Mutating a nanobody against a Variovorax PAS domain protein

The target is a PAS fold-4 domain-containing protein from an unclassified Variovorax.

Target sequence, possibly a single domain: MLAYWDSSLLCRFANRAYERWFGVKGSSLFDTSIQDLLGPELFAANEPFIRAALRGVPQEFERLVPHPDGTLRPSLARYLPHVVNGKVLGFVVEVTEVTSLHEEREQLRRRVEDLERQNASLSRSQEALRLALAAMGSP

Starting nanobody, numbered sequentially: QVQLVESGGGLVQPRGSLRLSCAASGFSFKFYYMSWYRQAPGKEREMVSTINGDGDETNYSDSVKGRFTISRDNAKNTVYLHMNSLKPEDTAVYYCNARNMFGNPWGQGTQVTVSS

Backbone model:
């Protein structure tokens, strides 16, 4: 999903996949301001990433996106500055669904937690055995 | 502040018709998918119909296809559900829902009761 926003935050291009997230298929986002698209509350939440992109700094972040079917989809958003002769003319927004990567990270996090618990339990058992053997060796 | 207010529910005879309305405020209505859901007593909430921001793509659950029609008026920030050929099994609280990548607000619902 791809869109281009100029330095005045007006949409100059959006492909059909991007527009579908806003339910617009028979009309274009062309010349729509990002402030109007998001509304004030959501614009404020996205403003740090937008300002960084307009300063020429690439942005990459994850978000949960409601899908038209009513489910929430983990997604990776990238803001890629368009720089010509040191001047930022706008930025590209790329959004990719990352459901399998998100699931893999959650599984790994849980596995790390499980292993940490197992290691702590094993360490306690080893210490208990050490103390028992020392007590048996004592006259 | 985001607000969705349903209206048009009531008591209707089998094979009768009703039109539900949902008035929206506090968000950029034309950039949201609008949906109707319903919940009958003792059942889970289920999708009834959805319509995209432009109003040119609609979807219906199998239980209502051919009987219900969703539409929207972006100038009035309102979505409608025209319900025809109503059956007792259509009895439920009907909820208005809006969603896009940034939000998923719900209305408080309107009761539809179909009885002979």
């Amino acid at each position: 999903m791809l869109a281009y926003w100029d330095s005045s935050l007006l949409c100059r291009f959006a492909n059909r996949a991007y527009e579908r997230w806003f339910g617009v298929k028979g009309s274009s986002l062309f010349d729509t301001s990002i402030q109007d698209l998001l509304g004030p509350e959501l614009f404020a939440a996205n403003e740090p990433f937008i300002r960084a992109a307009l300063r020429g700094v690439p942005q990459e972040f994850e978000r949960l996106v409601p899908h038209p079917d009513g489910t929430l989809r983990p997604s990776l958003a990238r803001y890629l500055p368009h720089v010509v002769n040191g001047k930022v003319l706008g930025f590209v927004v790329e959004v990719t669904e990352v459901t399998s990567l998100h699931e893999e990270r959650e599984q790994l996090r849980r596995r790390v937690e499980d292993l940490e618990r197992q290691n702590a339990s094993l360490s306690r058992s080893q210490e208990a055995l050490r103390l028992a053997l020392a007590a048996m060796g004592s006259p | 502040q985001v607000q969705l207010v349903e209206s048009g529910g009531g008591l209707v005879q089998p094979r009768g018709s009703l039109r539900l309305s949902c008035a929206a405020s506090g968000f950029s209505f034309k950039f949201y998918y609008m949906s109707w859901y319903r919940q009958a007593p003792g059942k889970e909430r289920e999708m009834v119909s959805t319509i995209n921001g432009d109003g040119d793509e609609t979807n219906y659950s199998d239980s209502v296809k051919g009987r219900f029609t969703i539409s929207r008026d972006n100038a009035k920030n309102t979505v409608y559900l025209h319900m025809n050929s109503l059956k007792p099994e259509d009895t439920a609280v009907y909820y208005c829902n809006a969603r896009n990548m940034f939000g998923n607000p719900w209305g408080q619902g309107t009761q539809v009761t179909v009885s002979s």

Binding was never measured; all structures and outcomes here are computed predictions.

The first variant, S to V at position 28 with N to W at position 100, ranks lower than the starting design, which remains the baseline. Binder S28 hydrogen-bonds to the target's D36 backbone, while N100 grazes target W21, F22 and P66. Valine lacks the hydroxyl and tryptophan adds considerable bulk, but no reliable pose emerges to show which matters.

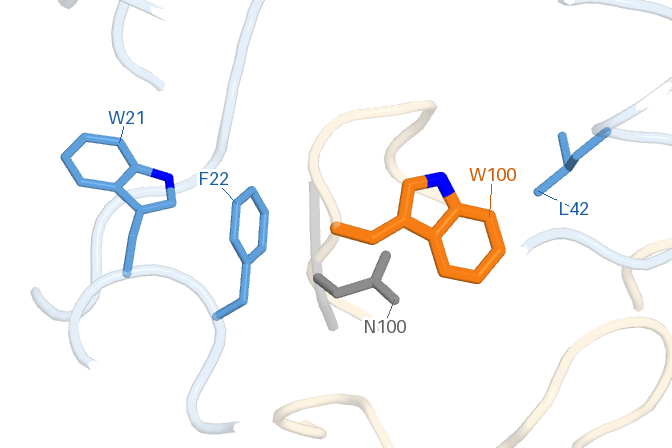
N to W at position 100 near target W21, F22 and L42, with the old side chain gray, the new one orange and target residues blue. Each close-up shows one of several predicted models, with close polar atoms joined by dashes; the text follows the consensus of the predictions, so the two can differ.

Y to F at position 32, in CDR1, ranks higher and becomes the baseline. Tyrosine only brushes target F22 and L42, whereas phenylalanine settles against L42. Binder V2 and F27 also reach that leucine, suggesting a small hydrophobic cluster that outweighs the lost hydrogen bonds to target D36 and S27.

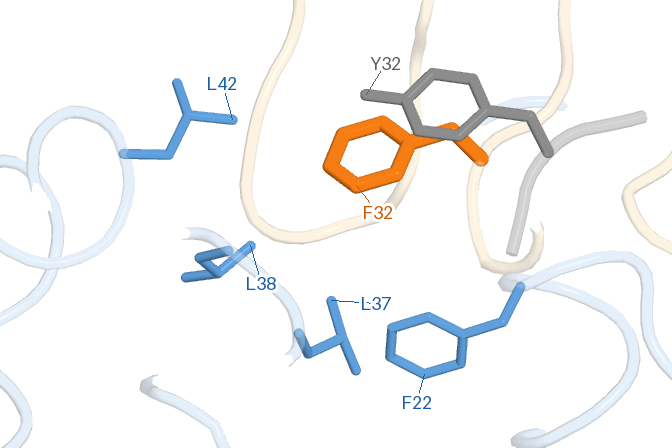
Y to F at position 32, with target F22, L37, L38 and L42.

Pairing Y to M at position 33 with G to W at position 103 underperforms badly in silico. Binder Y33 hydrogen-bonds to the target's R20 backbone and lies against W21, F22, G23 and P66, while binder G103 has no stable contact. Methionine cannot replace the tyrosine hydroxyl, but the pose is uncertain and the tryptophan could also be responsible.

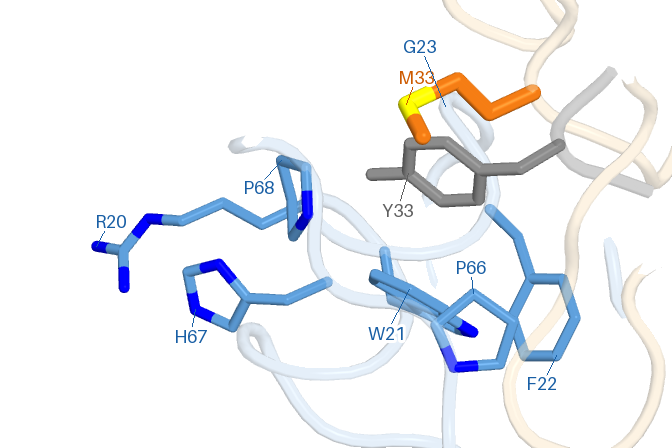
Y to M at position 33, with target R20 to G23 and P66 to P68.

F to Y at position 102, in CDR3, ranks lower. The ring still contacts target F22, L38 and N46, and a hydrogen bond to target Y18 replaces one to N46. Binder V2 and F27 lose target L42, however, which may cost more than the new bond returns.

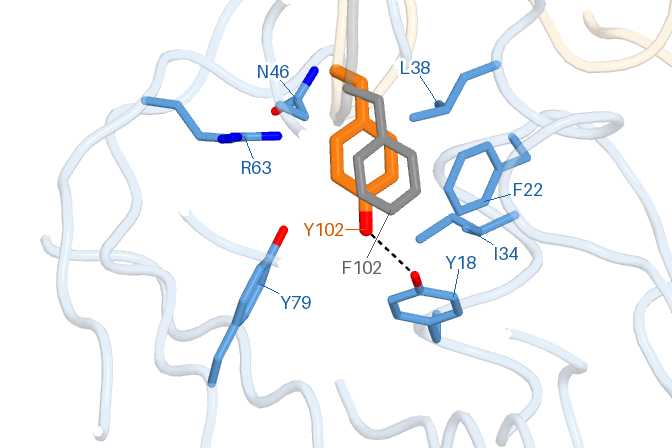
F to Y at position 102, with target Y18, F22, L38 and N46.

With F to T at position 32 and R to Y at position 99, the design underperforms the baseline in silico. Threonine gives up target L42, as do binder V2 and F27. Binder Y99 keeps target P66 but lacks arginine's contact with L72 and its hydrogen bond to the L64 backbone. Either mutation could explain the drop.

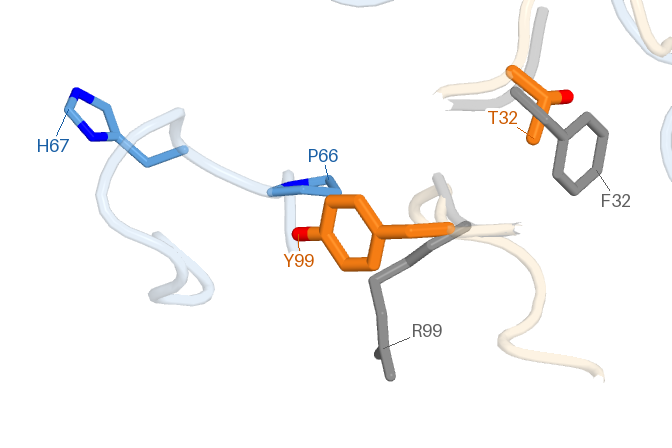
R to Y at position 99 and F to T at position 32, with target P66 and H67 and the old binder overlaid on the new pose.

G to Q at position 103 also ranks lower. Glutamine reaches target L42 where glycine had no steady partner, but the binder shifts: its V2 and F27 leave that leucine, and V2 loses a hydrogen bond to target E41. Here that appears to be a poor trade.

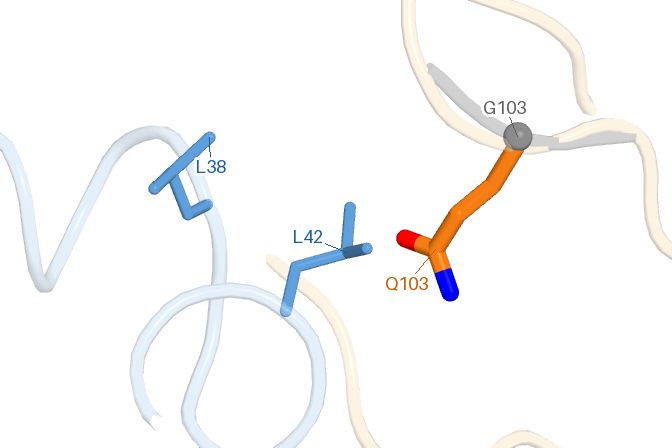
G to Q at position 103, with target L38 and L42 and the old binder overlaid on the new pose.

Combining F to D at position 32, N to Q at position 52 and N to Q at position 59 ranks far lower. In the baseline, these residues respectively touch target L42 and hydrogen-bond to the target backbone at G23 and P68. The variant cannot be placed reliably. A charge beside leucine is a plausible problem, as are amides too long for the original bonds.

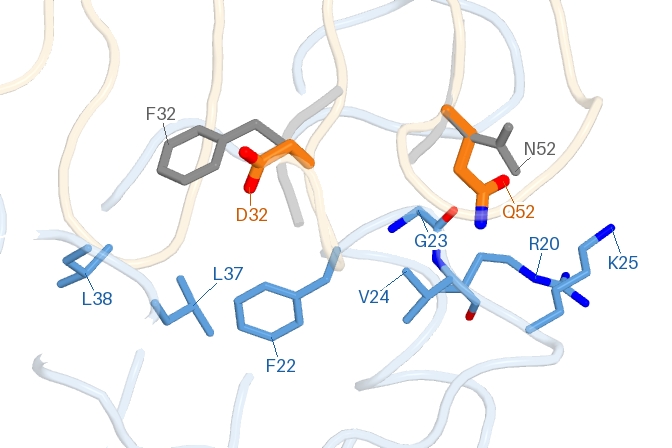
N to Q at position 52 and F to D at position 32, overlaid on the earlier pose, with target F22, G23, L37 and L38.

S to L at position 28, E to A at position 57 and N to R at position 100 together underperform by a wide margin in silico. The original residues contact target L37, form a salt bridge with target K25 and rest on target F22, respectively. Alanine cannot make that bridge and the larger side chains may crowd the interface, though no dependable pose confirms this.

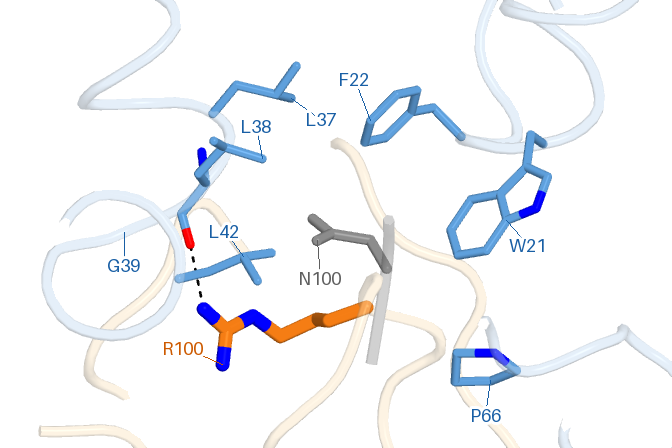
N to R at position 100, with target W21, F22, L37, L38 and L42.

A variant with G to S at position 53, F to Y at position 102 and G to Q at position 103 outperforms the baseline in silico and replaces it. Binder S53 keeps the backbone bond to target G23 and adds a hydrogen bond to the F22 backbone. In a shifted pose, binder Y102 meets target F22, L38, L42 and R63, and binder Q103 covers L42 as V2 and F27 leave it. Binder S28 gains bonds to the target's D36 and G39 backbones, and binder K30 forms a salt bridge with D36.

Both CDR3 mutations rank lower alone, so the gain presumably comes from S53 or from the combination. S53 is not tested separately.

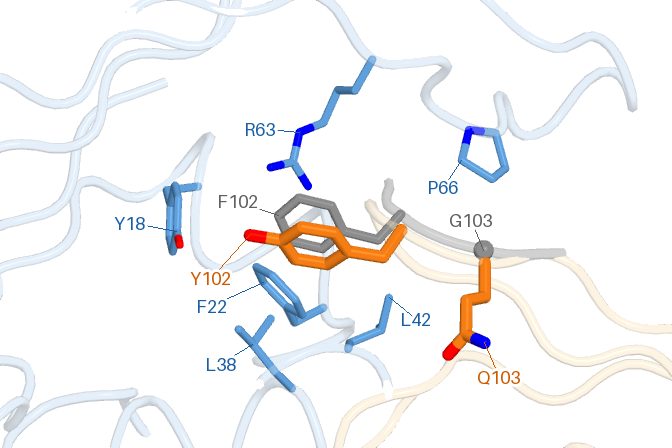
F to Y at position 102 and G to Q at position 103, with target F22, L38, L42 and R63 and the old binder overlaid on the new pose.

F to Y at position 32 plus N to S at position 104 ranks higher, and both carry into the baseline. Binder F32 has already lost its hold on target L42, and the restored tyrosine only skims F22 and L42. Serine touches target P66 just as asparagine does. These contacts do not explain the gain.

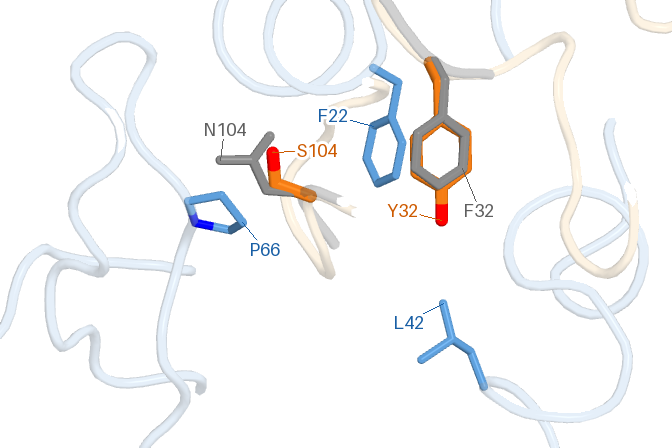
N to S at position 104 and F to Y at position 32, with target F22, L42 and P66.

Y to Q at position 33 with D to E at position 56 ranks much lower. Glutamine loses tyrosine's bond to the target R20 backbone and its contact with G23. Glutamate gains a salt bridge to target K25 but drops aspartate's bond to the G26 backbone. Binder N52, S53 and D54 each lose a bond to the target backbone too, suggesting that CDR2 loosens as a whole.

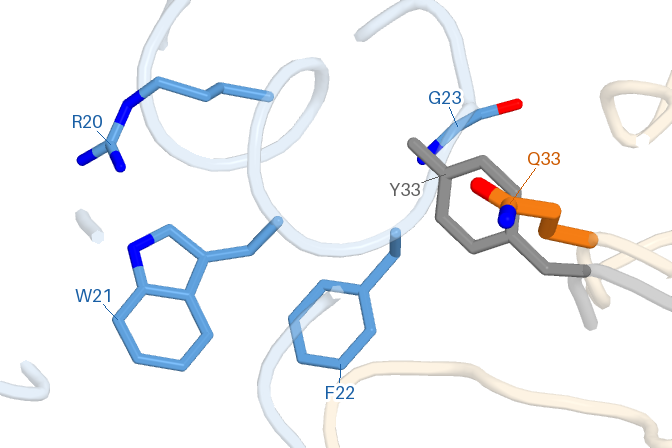
Y to Q at position 33, with target R20, W21, F22 and G23.

On its own, Y to G at position 33 underperforms severely in silico. Glycine removes both the ring lying on target G23 and the hydroxyl bonding to the R20 backbone, and the prediction finds no convincing pose. This isolates the tyrosine's importance and fits both earlier replacements.

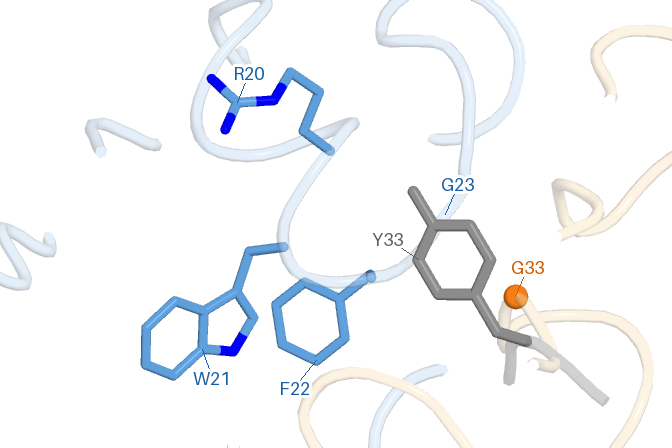
Y to G at position 33, with target R20, W21, F22 and G23.

Introducing N to D at position 100 and Y to D at position 102 leaves the design ranked far lower. Both original residues contact target F22, and the tyrosine also reaches target L38, L42 and R63. The new pose is unresolved, but burying two carboxylates on this largely hydrophobic patch is probably costly.

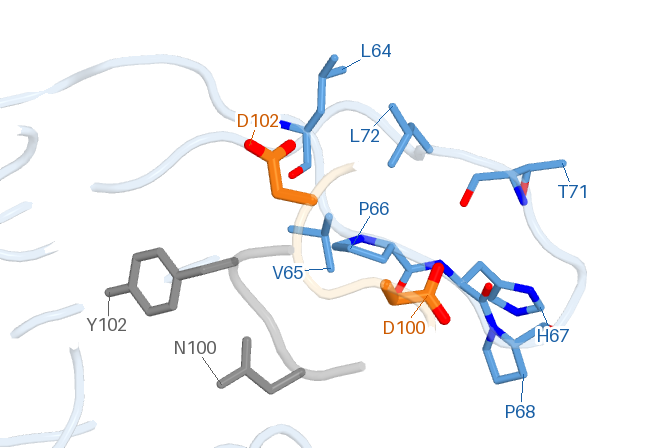
Y to D at position 102 and N to D at position 100, overlaid on the earlier pose, with target L64 to P68.

F to G at position 31, Y to W at position 32 and S to L at position 104 jointly underperform by a large margin in silico. Binder F31 nestles among target F22, L29, T32, D36 and L37, whereas binder Y32 makes only glancing contacts and S104 touches target P66. Removing the F31 ring is a likely cause, but with three mutations and no trustworthy pose, added bulk cannot be excluded.

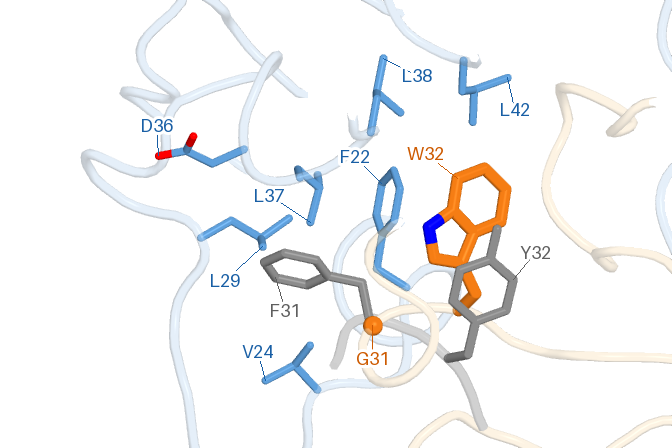
F to G at position 31 and Y to W at position 32, with target F22, L29, D36, L37 and L42.

The variant carrying F to V at position 31, D to N at position 56 and N to S at position 100 ranks far lower. Valine may underfill the phenylalanine's site, asparagine removes a negative charge beside target K25, and serine may fall short of target F22. The complex is too uncertain to separate these effects.

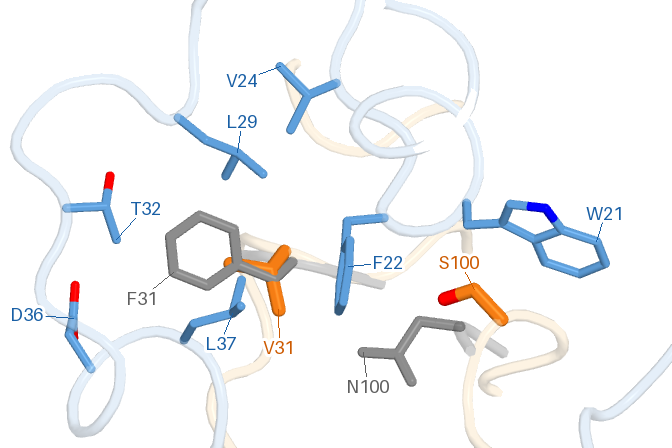
F to V at position 31 and N to S at position 100, overlaid on the earlier pose, with target W21, F22, L29 and L37.

The best design overall carries G to S at position 53, F to Y at position 102, G to Q at position 103 and N to S at position 104, with position 32 back at tyrosine. It ranks far higher than the start, and its interface is predicted with confidence.

Final sequence: QVQLVESGGGLVQPRGSLRLSCAASGFSFKFYYMSWYRQAPGKEREMVSTINSDGDETNYSDSVKGRFTISRDNAKNTVYLHMNSLKPEDTAVYYCNARNMYQSPWGQGTQVTVSS

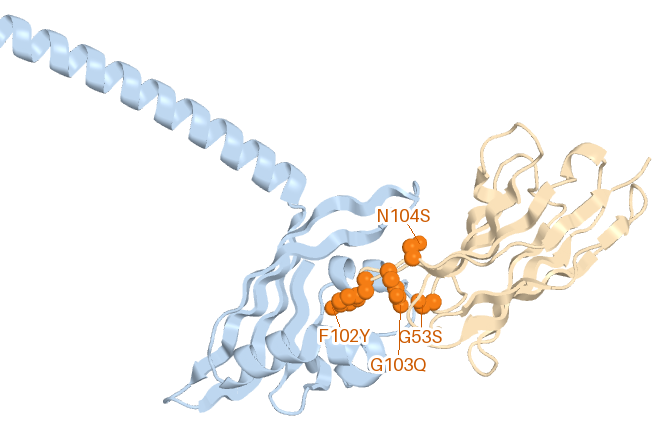
The final complex, with the target pale blue, the binder pale orange and side chains that differ from the start as orange spheres.

The predictions favor a binder that surrounds target F22 and its hydrophobic neighbors. That means aromatic rings at binder positions 31 and 102, supported by N100 and by M101, which also reaches target V65 and V95. They also favor hydrogen bonds to the target backbone between R20 and S27, supplied by tyrosine at binder position 33 and the short polar CDR2 residues N52, S53, D54 and D56. Binder E57 adds a salt bridge to target R20.

Around this core, binder S28 bonds to the target backbone at D36 and G39, binder Q103 covers target L42, and binder R99 and S104 meet target P66. In the binder, Y102 and Q103 are favored only as a set with S53, and position 32 takes phenylalanine or tyrosine depending on context.

The clearest thing to avoid is replacing binder Y33. On the less direct evidence of combined mutations, the predictions also disfavor shrinking binder F31, placing aspartates against the hydrophobic patch, and putting bulky side chains at position 100.